A methionine on a short helix of the target lay under a cluster of nonpolar binder side chains in the starting model, while a nearby target loop met another face of the binder. The target was a type 1 glutamine amidotransferase-like domain-containing protein from Actinomycetota, and its partner was an 83-residue helical minibinder. All structures and binding effects here were computed, and none was tested in the laboratory.

Target sequence: MAGPIALVGSGEYTDAMFDVDKHLLDGRPRRYVQIPTAAAPEGDGSLNHWISLGRRHAEKLDAEPVPLVVRTREDAEDPAFVEQLTAEAPGLIYFSGGNPLYVTETFRDTKLWAAIVQLWENGTALAGCSAGAMAFGGWVPDIRHPTKAGAPGLGLVPGLRVLPHFDKFLGRMPNLMLRPLLRPREGMRIVGIDEDTALVGDGHEWTVWGRSQVWLLDDGHRQGIPSGSAVTL

Starting binder: DEALRYLLRQDLSPERRRALERLEEIMRRQGPSDDRYALAVFFAWYAREHRVSDEDFREFVDAVAAGDESLDRVLGRYLGPFF

The two are predicted to dock like this:
Amino acid sequence: MAGPIALVGSGEYTDAMFDVDKHLLDGRPRRYVQIPTAAAPEGDGSLNHWISLGRRHAEKLDAEPVPLVVRTREDAEDPAFVEQLTAEAPGLIYFSGGNPLYVTETFRDTKLWAAIVQLWENGTALAGCSAGAMAFGGWVPDIRHPTKAGAPGLGLVPGLRVLPHFDKFLGRMPNLMLRPLLRPREGMRIVGIDEDTALVGDGHEWTVWGRSQVWLLDDGHRQGIPSGSAVTL
Amino acid sequence: DEALRYLLRQDLSPERRRALERLEEIMRRQGPSDDRYALAVFFAWYAREHRVSDEDFREFVDAVAAGDESLDRVLGRYLGPFF
């Protein structure tokens, strides 16, 4: 039976997401794999920063931190990374933020992504925060070339397009101004996820966790779903 | 169309008003794709909310006029923190 999925608006490796991460680890191996790939374009300083935060957070959760520092597509095809991931099954695999198209293109159709999906199908929890959450959906923008159309996501949850940091970012726009930005890809629902808030579920049935709300965005309208509530998507 | 007019009704410095009026005229003349209009609306709103200087906003407007490569370069500097 597949593991749970968490789509996180912000707050990876902070106390705000402690309860979510604890829930994702409950009943699973206490190995917490951390994938900082979305930050790779920012350089090794940023990668090391994310690794340090993830290690500290895993220790608070009484879990073994396992940094899986995939930098490039060549790494994601390297059998050594697959072996590192699969030698002992993890309880949780977590994609932190950065560049959503970069992480998507790094993992798309690779041996490592196939291994991650296999682990998830066998019960491993998967989480993505910010760019990581976007990458799990059906479509991602190219934030370095915003005038271009972007690309398909990794497709873990192909029917969703995630807008992270929603209350700090696009959610502050009046509906009139937001409507041009939210032209849907056919067959996809658009969800805004507030900071320090997560959508946790099985890909179809979800519960909102954390500080604030998840928002269903429907062509000029938005419906807020508060923390603690369930939603089918 | 309506979104840019909404911004023009706000309390703006004369310099910002001129830049927004120029942006509206450029978008009208270029016959914008929905994607370019959406990006223009987004950044015009962003600049107000995050207090982007009038000089930096003029740079953005110049980039819209200059083409997609210039626009991508300018917008790319502002989008990263939200991902």

That methionine was target M177, and the loop ran from I143 to K148. Each step made substitutions in the parent sequence, meaning the best binder up to that point.

## Step 1: A38W and L75M

Binder A38, on helix 3, sat against target P180 and L181, and binder L75, on helix 5, against target P146. The pair gave a predicted loss. W38 kept only target L181, M75 hardly reached the loop, and binder F42 lost target L170 and L181. The bulky tryptophan may have propped the surfaces apart, although neither substitution was tried alone.

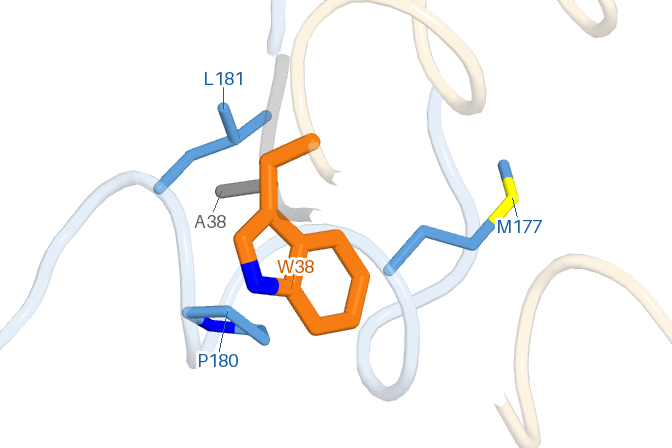
A38W beside target M177, P180 and L181, with the old side chain gray, the new one orange and target residues blue. Each close-up shows one of several predicted models, with close polar atoms joined by dashes; some don't hold up in repeat predictions, and the text doesn't count them.

## Step 2: L7S

On binder helix 1, L7 rested on target M177. Serine was predicted to be tolerated, with no clear change, and the parent sequence stayed. S7 only grazed the methionine, suggesting that neighboring binder residues covered it well enough.

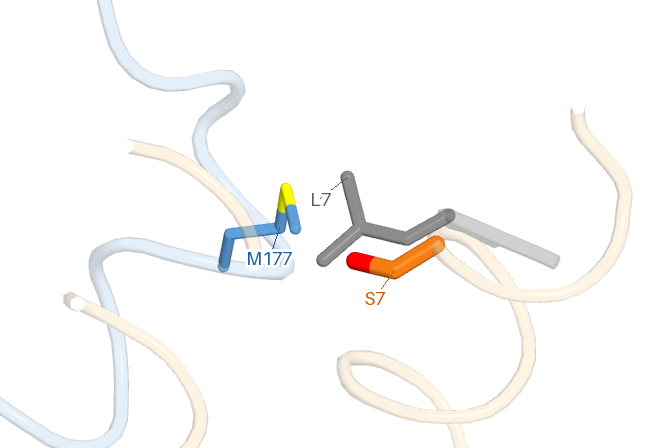
L7S beside target M177.

## Step 3: Y37P and D68E

Binder Y37 (helix 3) touched target P180, and binder D68 (helix 5) touched target T147. Predicted binding was much weaker, and the variant could not be placed reliably. Proline lacks the backbone NH needed for hydrogen bonding within a helix, so it may have distorted helix 3.

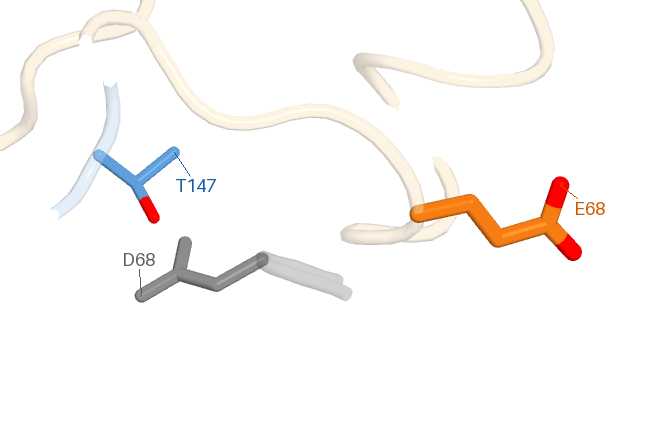
D68E near target T147, with the variant laid onto the parent's pose.

## Step 4: Y37V and F82Y

Binder Y37 lay on target P180, while F82, in the binder's tail, lay on target F169. This variant was inferior by the score. Y82 added target K168, but V37 made no lasting contact and binder D34 stopped packing against target R183. Valine, short and a poor helix former, was a plausible cause.

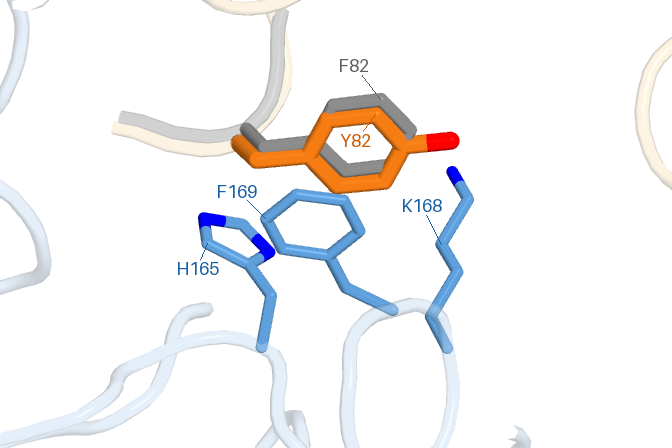
F82Y among target H165, K168 and F169.

## Step 5: G76L

G76, on binder helix 5, only just reached target I143. Leucine was predicted to be very damaging. No dependable pose emerged, perhaps because its branched side chain was too large for the gap beside the target loop.

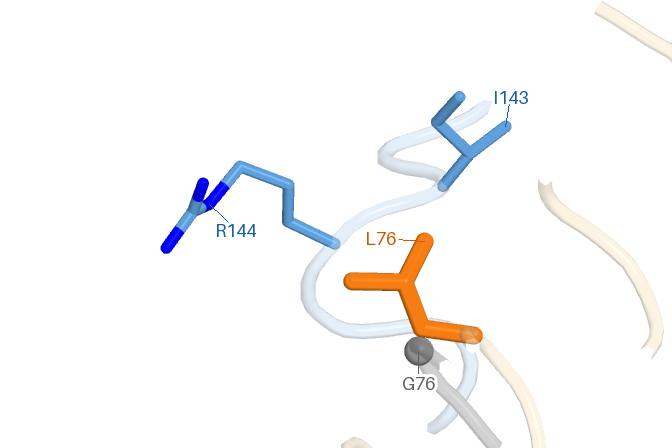
G76L beside target I143 and R144.

## Step 6: L39Y and L79E

Binder L39 (helix 3) met target P146 and T147, and binder L79 (helix 5) shared that proline. The result was a large predicted loss, with the binder's placement left uncertain. Crowding by tyrosine or burial of the glutamate's charge could each have spoiled this nonpolar patch.

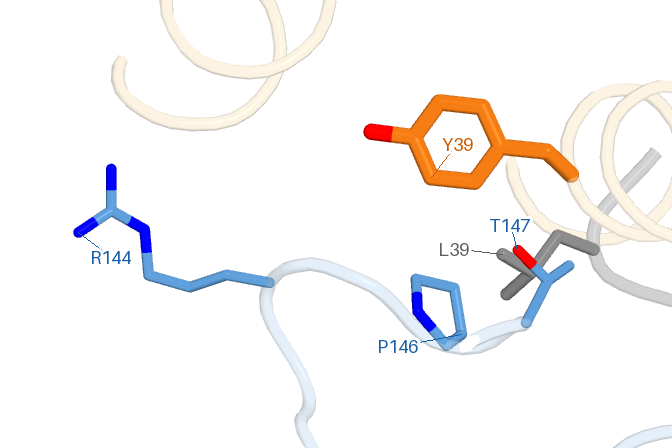
L39Y near target R144, P146 and T147.

## Step 7: A3P and D34P

Binder A3 (helix 1) touched target M177, and binder D34 (helix 3) formed a salt bridge with target R183. The prolines were predicted to boost binding greatly, and both entered the parent sequence. P3 reached target L176 as well as M177, while P34 lay against target R183 without a salt bridge. Proline suits the start of a helix, so backbone stiffening may have helped alongside the added packing. Their separate contributions remained unknown.

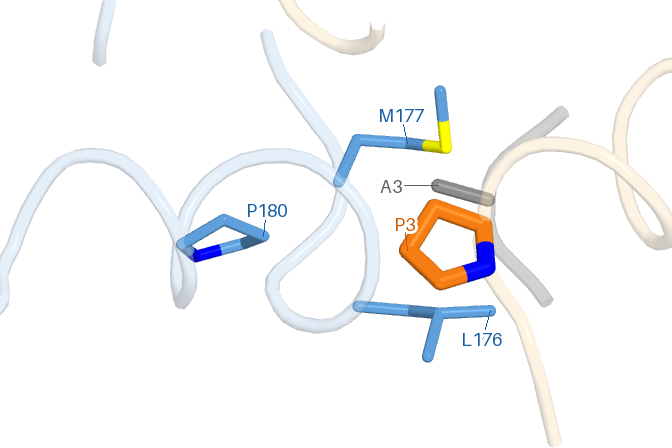
A3P beside target L176, M177 and P180.

## Step 8: F42G and L75V

F42, midway along binder helix 3, nestled among target F169, L170, M173 and L181, and binder L75 lay on target P146. Predicted binding became far weaker. The binder shifted, both new residues merely brushed the target, and binder P3 lost target L176 and M177. Removing the ring probably took away an anchor, though valine may have contributed.

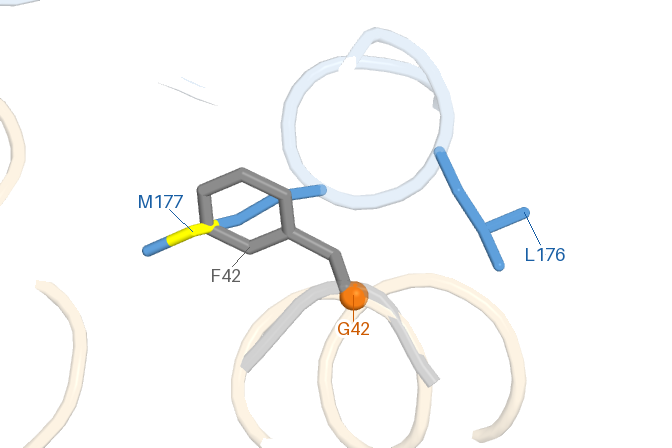
F42G near target L176 and M177, with the old binder laid onto the new pose.

## Step 9: L7V and F83A

Binder L7 touched target M177. The binder's last residue, F83, fitted against target P100, M134 and I143, and its backbone hydrogen-bonded to target G98, S130 and A131. The substitutions were predicted to diminish binding. V7 kept its contact, whereas A83 lost target M134 and the bonds to G98 and S130. Since position 7 had tolerated serine, the missing ring was the likelier cause.

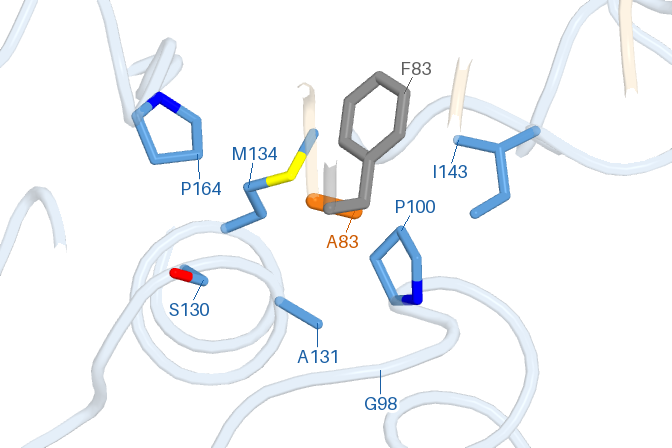
F83A among target G98, P100, S130, A131, M134 and I143.

## Step 10: A38M and L71H

Binder A38 faced target P180 and L181, and binder L71 (helix 5) leaned on target T147. By the score, the variant was far inferior. The pose moved, leaving M38 against target T147 and P180, and H71 without a steady partner. As in step 1, position 38 may have lacked room, but a second substitution again clouded the reading.

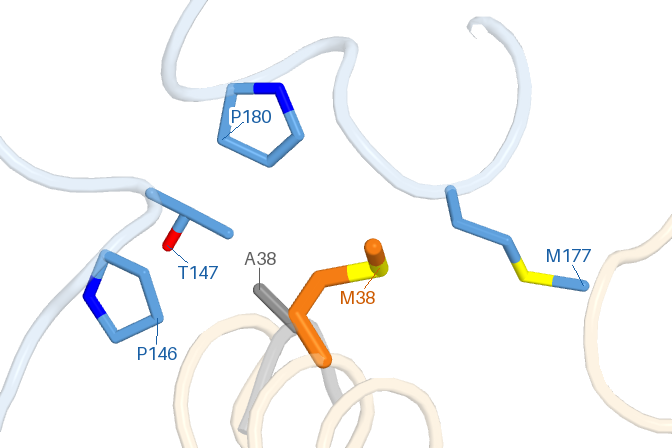
A38M near target P146, T147, M177 and P180, with the old binder laid onto the new pose.

## Step 11: F60V and F82Y

Binder F60, on helix 4, had no regular contact with the target, while binder F82 touched target F169. A large predicted loss followed. Y82 kept that contact and V60 gained none, so the interface offered no explanation. The smaller valine may have loosened the binder's own core.

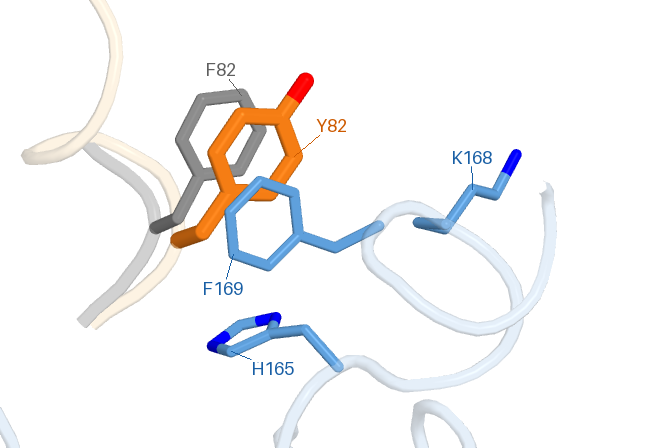
F82Y beside target H165, K168 and F169.

## Step 12: D35T and F82Y

Binder D35, early in helix 3, no longer had a steady target partner, and binder F82 still rested on target F169. Predicted binding was stronger, and both substitutions were carried forward. T35 now met target T147, a contact that threonine's methyl group could suit, and Y82 stayed on target F169. Because F82Y had also appeared in two losing pairs, its own effect remained unresolved.

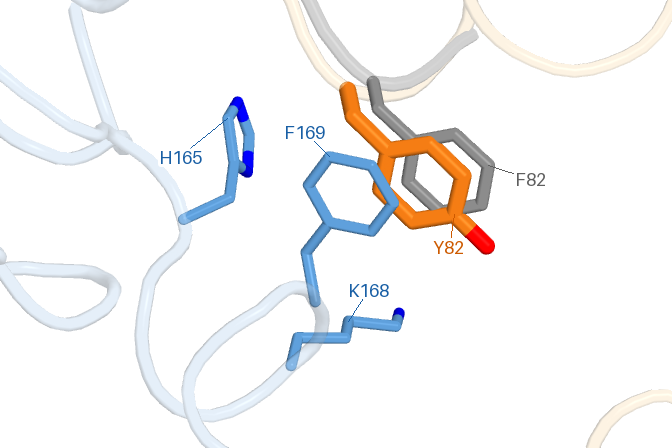
F82Y with target H165, K168 and F169.

## Step 13: D1S and W45G

The binder's first residue, D1, touched target L176, and binder W45 (helix 3) spread across target R172, M173, P174 and M177. The pair was predicted to be damaging. S1 lost its contact, G45 scarcely reached the target, and a salt bridge between binder E49 and target R172 disappeared. Any of these losses could have mattered.

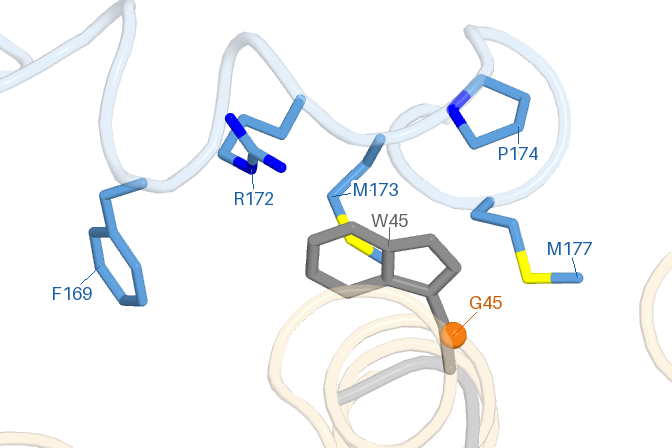
W45G among target F169, R172, M173, P174 and M177.

## Step 14: W45G

Here only binder W45 was replaced, the ring covering target R172, M173, P174 and M177. This too gave a predicted loss. G45 only skimmed the methionines, and a new contact between binder L79 and target F169 did not compensate. Glycine was thus costly by itself, probably because it removed a broad nonpolar surface and made the helix more flexible.

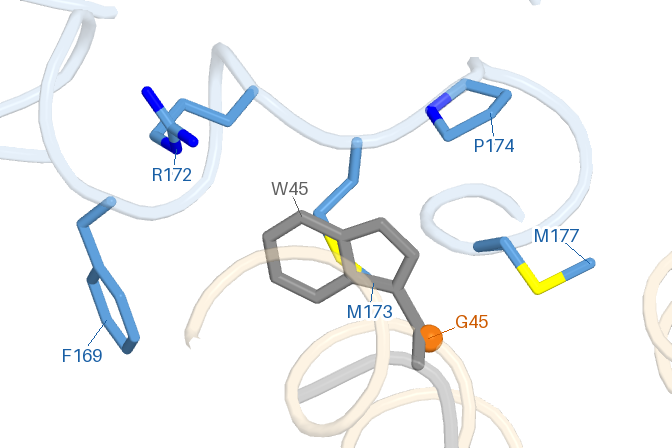
W45G beside target F169, R172, M173, P174 and M177.

## Step 15: L7Y and E49Q

Binder L7 sat on target M177, and binder E49 (helix 3) paired with target R172. Predicted binding was weaker. Y7 stayed on the methionine, but neutral Q49 could not keep the salt bridge, and binder W45 lost target P174 and M177. The missing charge, crowding by tyrosine, or both may have been responsible.

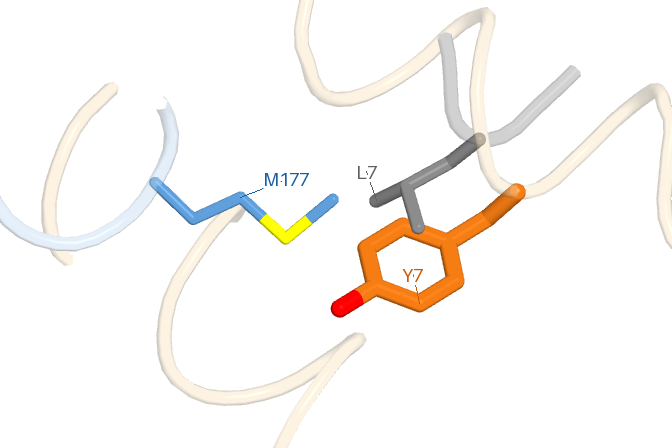
L7Y beside target M177.

## Step 16: G76A

Binder G76 still made only glancing contact with target I143. Alanine was predicted to be advantageous and joined the parent sequence. A76 settled against target R144. Its methyl group probably fitted a gap too tight for leucine, and alanine also favors helices more than glycine does.

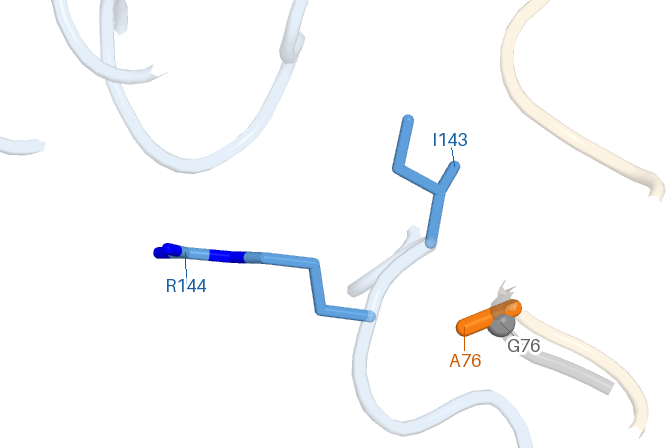
G76A beside target I143 and R144.

## The resulting design

The best design carried A3P, D34P, D35T, G76A and F82Y. Its predicted binding was far stronger than that of the starting binder, and its interface was modeled with confidence, including a hydrogen bond from binder T35 to target R183.

Final binder: DEPLRYLLRQDLSPERRRALERLEEIMRRQGPSPTRYALAVFFAWYAREHRVSDEDFREFVDAVAAGDESLDRVLARYLGPYF

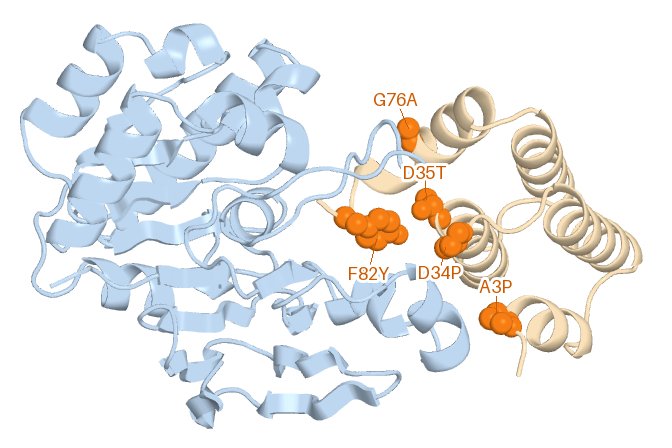
The final complex, with the target pale blue, the binder pale orange and side chains that differ from the start as orange spheres.

## What this target wanted

The predictions favored large aromatic side chains on binder helix 3, with F42 and W45 covering the nonpolar surface around target F169, M173 and M177. They also favored binder F83 against target P100, M134 and I143. Of these rings, only W45 was tested alone. Around target P146 and T147, the preferred designs kept binder leucines 39, 71, 75 and 79 and the hydrogen-bonding D72, which was never varied. Acidic binder E49 complemented target R172.

Elsewhere on the binder, the models favored alanine in the close fits at 38 and 76, the proline pair near helix starts at 3 and 34, and T35 together with Y82. The clearest things to avoid were glycine at 45 and leucine at 76. Less directly, paired substitutions argued against bulk at 38, proline or valine at 37, polar replacements for the loop-facing leucines, loss of the charge at 49, and shrinking F42, F60 or F83.